A tyrosine on one of the target's helices marks the site that this 122-residue nanobody covers, among leucines and charged side chains. The target is a BolA/IbaG family iron-sulfur metabolism protein. All structures and effects on binding are computed by a prediction model, not measured.

Target sequence: MTPVEITALIRRALPDAHVEAFDRTGTHDHYNLKIISKGFAGLAPLDRHRLVYKALGEALDDGRLHAVELITQTPDVM

Starting nanobody: QVQLQESGGGLVQAGGSLRLSCAASGTILSNSPAGWYRQAPGKERELVASILGDGETDYADSVKGRFTISRDNAKNTVYLQMNSLKPEDTAVYYCAVLRVGPRGGRAGDFYWGQGTQVTVSS

Predicted complex (target, then binder):
């Protein structure tokens, strides 16, 4: 699964999301993801992670993604 | 099959302390985001404390300074230490673990425990 495809899934839930995807293994299924979105404002860290895992749920469930590590941030300008 | 078993609830006087435990089987908690929710009668379930895979913790304003979440990876268990308890803390407390892996489907849903009653008398 490519970073462009990952970004598209995340943007279904977070239309303004900026996504930086780093392929940890070169296998296109283990990523470090840094995600910046206004949609995280007012959410506890656990709820931010839940939102991202739900957005990626199809790919995680069918094995296109094997593992993701998340950093979730609000933008500097809201 | 994932199971979460809460324990440590009960009746305590205001100002007292309780320690809740959430023991997991069928999954590894060490990298899974987890939390404690509570639900009082007539209210919606609310998040009171959480711990992320990297160990970052977060608390609801109503419990900051009184409650501490922690994890013991060797025991595959999440804890909630509750100090300076108030009658307003009376609720059923639920352990939740975020589904993050590909197995079993429904990534982004929680596994839930059965709940443990905490009653704080004045």
């Amino acid at each position: 699964m490519t970073p462009v495809e990952i970004t598209a899934l995340i943007r279904r839930a977070l239309p303004d999301a900026h996504v930086e995807a780093f392929d940890r293994t070169g296998t296109h299924d283990h990523y470090n993801l840094k995600i910046i979105s206004k949609g995280f404002a007012g959410l506890a860290p656990l709820d931010r992670h839940r939102l991202v895992y739900k957005a990626l749920g199809e790919a995680l469930d069918d094995g296109r993604l094997h593992a993701v590590e998340l950093i979730t941030q609000t933008p500097d300008v809201m | 099959q994932v199971q979460l078993q809460e324990s440590g609830g009960g009746l305590v006087q205001a100002g007292g302390s309780l320690r809740l435990s959430c023991a997991a089987s069928g999954t590894i908690l060490s990298n899974s985001p987890a939390g404690w929710y509570r639900q009082a009668p007539g209210k919606e379930r609310e998040l009171v404390a959480s711990i992320l895979g990297d160990g970052e913790t977060d608390y609801a304003d109503s419990v900051k300074g009184r409650f501490t979440i922690s994890r013991d990876n060797a025991k595959n268990t999440v804890y909630l230490q509750m100090n300076s308890l108030k009658p307003e803390d009376t609720a059923v407390y639920y352990c939740a673990v975020l589904r993050v892996g590909p197995r079993g489907g429904r990534a982004g849903d929680f596994y839930w425990g059965q709940g443990t009653q905490v009653t704080v008398s004045s």

Numbering is sequential along each chain and follows no antibody scheme. At the outset, the binder's framework and CDR2 cover target Pro45, Leu46 and His49, while CDR3 extends across Arg50, Tyr53 and Lys54 to Leu60 and Asp61. Each edit is made to the working design, the best so far, and compared with it.

## Design 1: p.Arg103Ser

Binder Arg103, in CDR3, has no steady target contact. Replacing it with serine is likely a wash, and the edit is not kept. Ser103 is equally detached, which may explain the tolerance, although binder Arg106 loses its backbone hydrogen bond to target Asp61.

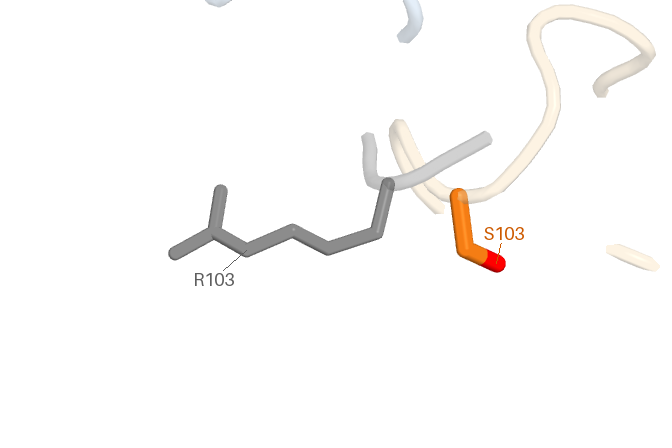
Close-up of p.Arg103Ser, with the old side chain gray and the new one orange; target residues, blue in these views, are too distant to be drawn. Each close-up shows one of several predicted models, with close polar atoms joined by dashes; some don't hold up in repeat predictions, and the text doesn't count them.

## Design 2: p.Val100Thr

Binder Val100, in CDR3, packs against target Tyr53. The interface after p.Val100Thr is plausibly more stable, and the edit enters the working design. Thr100 keeps the same contact, so contacts alone do not explain the gain. Threonine retains valine's branched shape, and its hydroxyl may suit a partly exposed position.

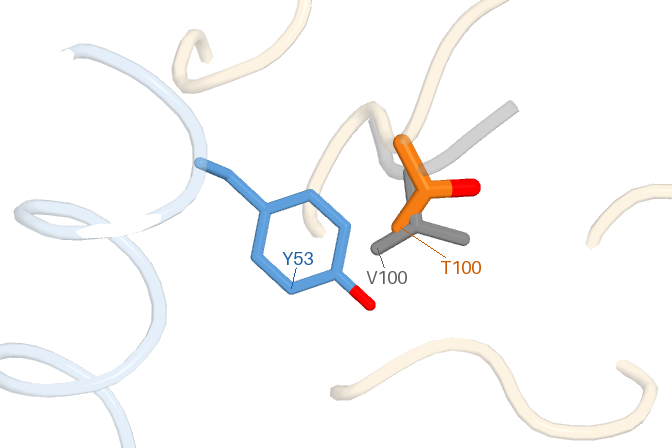
Close-up of p.Val100Thr with target Tyr53.

## Design 3: p.Ala107Glu

Binder Ala107, in CDR3, rests on target Leu60 and makes a backbone hydrogen bond to Asp61. By the model's reckoning, the glutamate variant is a far weaker binder, and it is dropped. Glu107 holds no steady contact, and binder Gly108 loses its bond to target Arg50, which gains a salt bridge with binder Asp109. A longer, acidic side chain probably fits poorly beside a leucine and an aspartate.

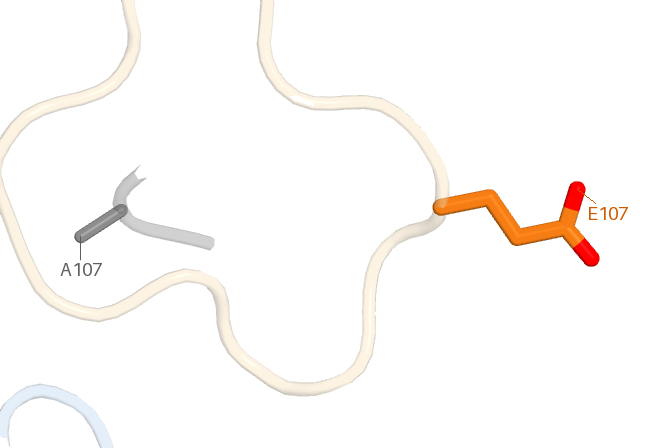
Close-up of p.Ala107Glu, with the old binder laid onto the new pose and no target residue near enough to draw.

## Design 4: p.Arg99Leu

Binder Arg99, in CDR3, only grazes target Tyr53. The prediction for p.Arg99Leu is essentially no change in binding, so arginine stays. Leu99 makes no steady contact, suggesting a peripheral position. Elsewhere, binder Tyr37 meets target Leu46, while binder Gly108 loses its bond to target Arg50.

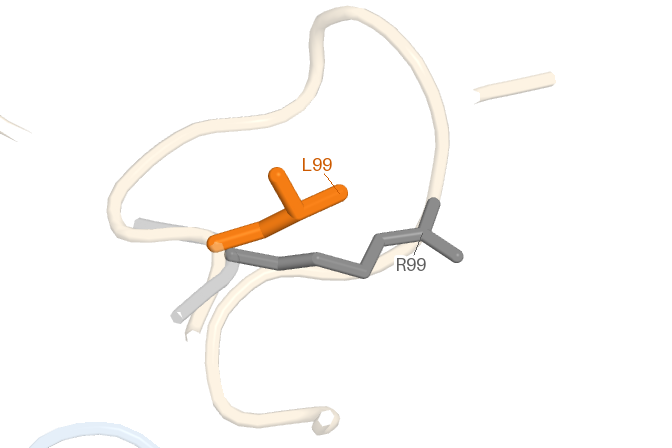
Close-up of p.Arg99Leu, with no target residue in range.

## Design 5: p.Phe110Trp

Binder Phe110, in CDR3, lies against target Leu46 and Arg50. The tryptophan variant shows sharply reduced predicted binding and is set aside. Trp110 touches the same residues, leaving the loss unexplained by contacts; the larger indole may crowd this spot.

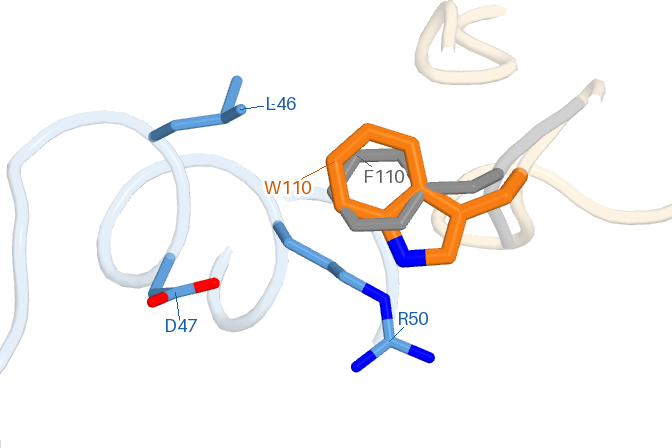
Close-up of p.Phe110Trp with target Leu46, Asp47 and Arg50.

## Design 6: p.Gly108Gln

Binder Gly108, in CDR3, hydrogen-bonds through its backbone to target Arg50. Glutamine here is likely a major setback and is not retained. Gln108 has no steady contact, binder Ala107 leaves target Leu60 and Asp61, and binder Asp109 switches its salt bridge from target Lys54 to Arg50. Glycine probably permits a close approach or backbone conformation that glutamine cannot match.

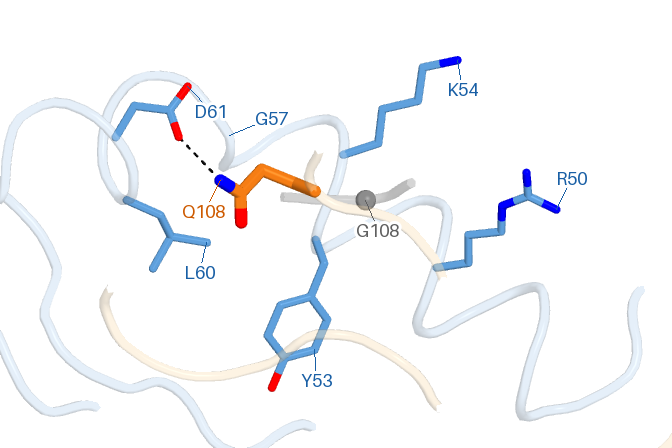
Close-up of p.Gly108Gln with target Arg50, Tyr53, Lys54, Gly57, Leu60 and Asp61.

## Design 7: p.Pro102Tyr

Binder Pro102, in CDR3, just brushes target Leu60 and Asp61. The interface after p.Pro102Tyr is plausibly more stable, and the edit joins p.Val100Thr in the working design. Tyr102 packs against target Gly63 and His66 and forms a backbone-to-backbone hydrogen bond with Leu60. The ring appears to extend the interface onto the target's loop, and removing proline also frees a backbone amide.

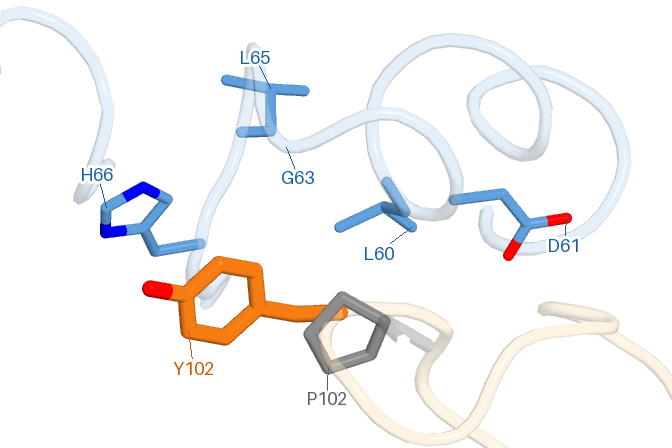
Close-up of p.Pro102Tyr with target Leu60, Asp61, Gly63, Leu65 and His66.

## Design 8: p.Leu98Met

Binder Leu98, in CDR3, sits against target His49, Arg50 and Tyr53. The model rates the methionine variant a weaker binder, so leucine stays. Met98 adds target Leu46 to these contacts and binder Ala107 reaches target Tyr53, but binder Arg106 loses its bond to target Asp61. Branched leucine may fill this space more snugly than flexible methionine.

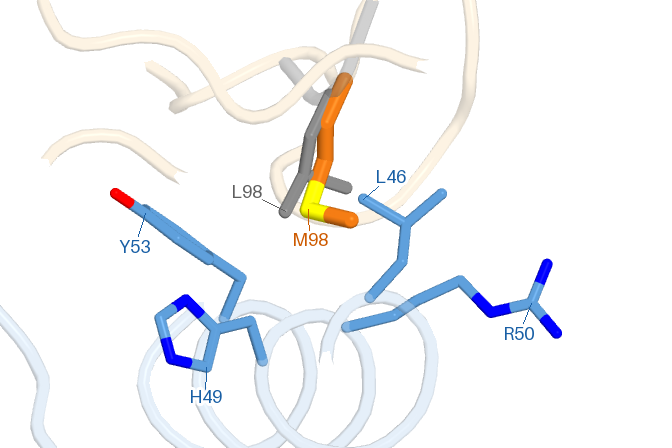
Close-up of p.Leu98Met with target Leu46, His49, Arg50 and Tyr53.

## Design 9: p.Thr100Phe

Binder Thr100 contacts target Tyr53. For p.Thr100Phe, the computed result is a much worse binder, and the edit is discarded. Phe100 spreads over target Tyr53, Leu60, His66 and Ala67, while binder Tyr102 loses its hold on Leu60 and His66. The two rings probably compete for the same surface, which smaller valine or threonine would leave open.

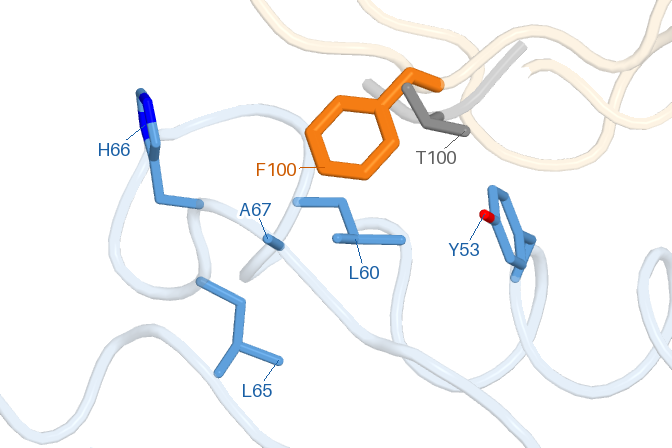
Close-up of p.Thr100Phe with target Tyr53, Leu60, Leu65, His66 and Ala67.

## Design 10: p.Phe110Leu

Binder Phe110 packs against target Leu46 and Arg50. The leucine variant shows improved predicted binding and becomes the working design. Leu110 touches only Arg50, but the loop's other contacts shift. Binder Tyr102 gains target Leu65, and binder Arg103 meets target Gly63 and takes over the backbone bond to Leu60. Binder Leu52 loses target Leu46, and binder Arg106 loses its bond to target Asp61. Consistent with the tryptophan result, less bulk may let CDR3 settle better.

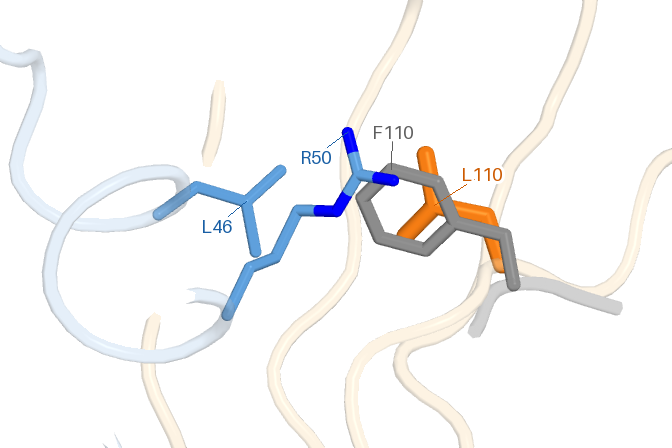
Close-up of p.Phe110Leu with target Leu46 and Arg50.

## Design 11: p.Arg103Leu

Binder Arg103 now bonds to the backbone of target Leu60 and lies against Gly63. Leucine here is likely a large setback, so arginine stays. Leu103 has no steady contact, binder Tyr102 loses target Leu65, and binder Gly105 loses a backbone hydrogen bond to target Asp61, although binder Ala107 regains Leu60 and Asp61. Arginine's long, charged side chain may help seat the loop near target Asp61 and Asp62, though no salt bridge is seen.

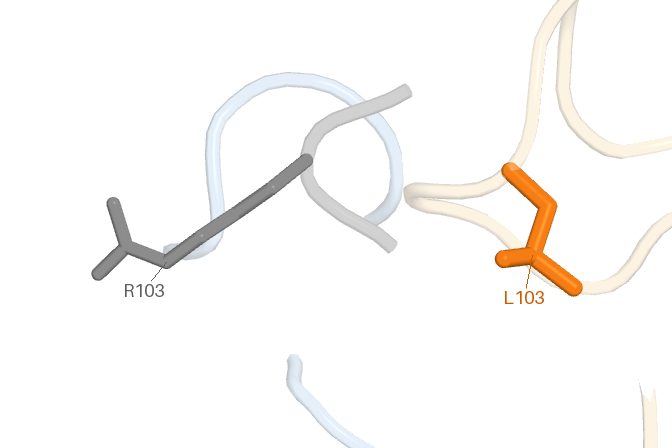
Close-up of p.Arg103Leu, with the old binder laid onto the new pose and no target residue near enough to draw.

## Design 12: p.Tyr102Pro

Binder Tyr102 covers target Gly63, Leu65 and His66. With proline restored, the interface is plausibly far less stable, and the reversion is dropped. Pro102 reaches only target Asp61, and binder Arg103 and Gly105 lose their target contacts. The tyrosine thus appears to anchor its neighbors as well.

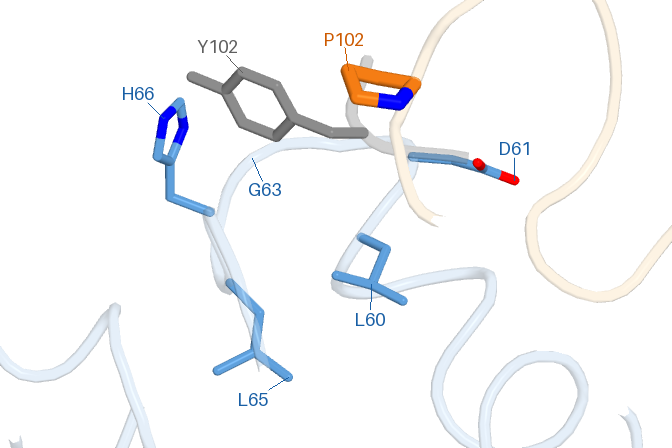
Close-up of p.Tyr102Pro with target Leu60, Asp61, Gly63, Leu65 and His66.

## Design 13: p.Leu110Pro

Binder Leu110 rests on target Arg50. By the model's reckoning, the proline variant binds far more weakly, so leucine remains. Pro110 still touches Arg50 and binder Tyr37 gains a hydrogen bond to target Asp47, but binder Tyr102 loses target Leu65. Smaller is not always better here: proline's constrained backbone may distort the base of CDR3.

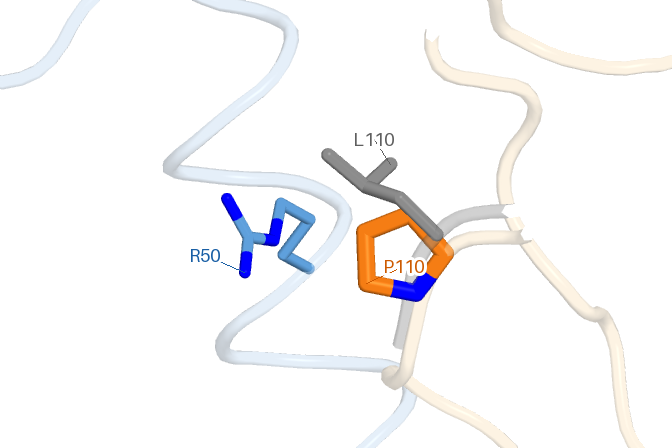
Close-up of p.Leu110Pro with target Arg50.

## Design 14: p.Gly101Arg

Binder Gly101, in CDR3, makes only glancing contact with target Leu60 and Asp61. The forecast for p.Gly101Arg is a much worse binder, and glycine is kept. Arg101 finds no steady partner, and binder Tyr102 shifts from target Gly63, Leu65 and His66 to Asp61. Glycine's flexibility probably helps aim the adjacent ring.

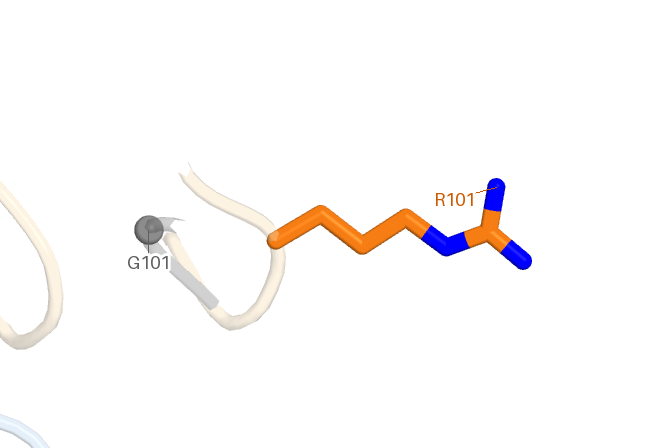
Close-up of p.Gly101Arg, with no target residue in range.

## Design 15: p.Asp58Trp

Binder Asp58, in CDR2, packs against target Pro45. The tryptophan variant shows reduced predicted binding and is not carried forward. Trp58 also reaches target Ala44, but across the interface binder Arg103 loses its contacts and binder Tyr102 trades target Leu65 for a backbone bond to Leu60. Binder Arg106 and Ala107 regain earlier contacts. Bulk at this edge may tilt the nanobody into a less favorable fit.

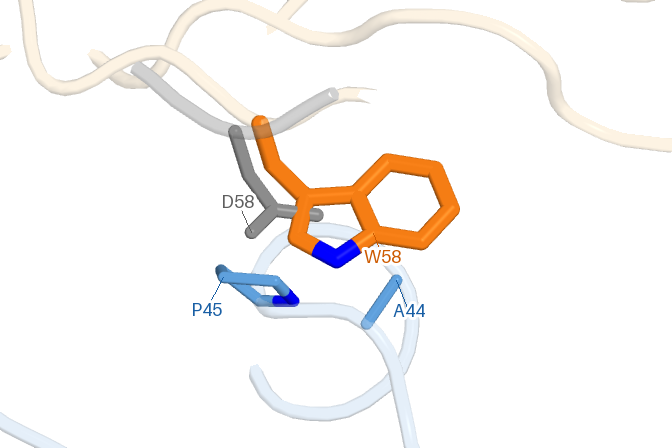
Close-up of p.Asp58Trp with target Ala44 and Pro45.

## Design 16: p.Arg103Ser

Binder Arg103 engages target Leu60 and Gly63, unlike in design 1. This time, serine is likely a severe setback, and the edit is dropped. Ser103 only skims target Asp61, and binder Tyr102 loses target Gly63 and Leu65. As with leucine, the loop seems to slip without arginine, which apparently matters only once it has joined the interface.

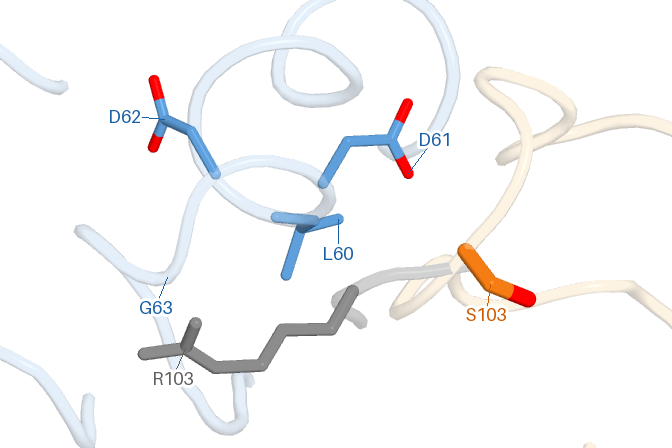
Close-up of p.Arg103Ser with target Leu60, Asp61, Asp62 and Gly63.

## The final design and the target's preferences

The best design overall is design 10, p.Val100Thr + p.Pro102Tyr + p.Phe110Leu. It is predicted to bind far better than the starting nanobody, with a confidently modelled interface.

Final nanobody: QVQLQESGGGLVQAGGSLRLSCAASGTILSNSPAGWYRQAPGKERELVASILGDGETDYADSVKGRFTISRDNAKNTVYLQMNSLKPEDTAVYYCAVLRTGYRGGRAGDLYWGQGTQVTVSS

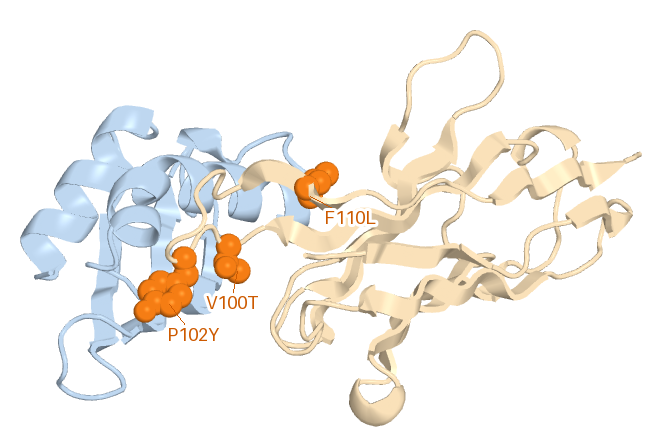
The final complex, with the target pale blue, the binder pale orange and the side chains that differ from the start as orange spheres.

At one end of the site, the modelled interface rests on binder Tyr37, Leu47 and Ser50 against target Leu46, binder Leu52 against target Pro45 and His49, and binder Asp58 against target Pro45. In the middle, around target Arg50 and Tyr53, the predictions favor modest side chains: leucine at binder positions 98 and 110, threonine at 100 and alanine at 107. Binder Asp109 pairs with target Lys54.

At the other end, the predictions favor tyrosine at binder position 102, over target Gly63, Leu65 and His66, supported by arginine at 103. Backbone hydrogen bonds from binder Arg103, Gly105 and Gly108 reach target Leu60, Asp61 and Arg50, respectively, and glycine is preferred at binder positions 101 and 108.

The predictions disfavor large rings at binder positions 58, 100 and 110, methionine at 98, proline at 102 or 110, and glutamate at 107. An edit that touches more of the target can still lower predicted binding if it unseats the rest of CDR3.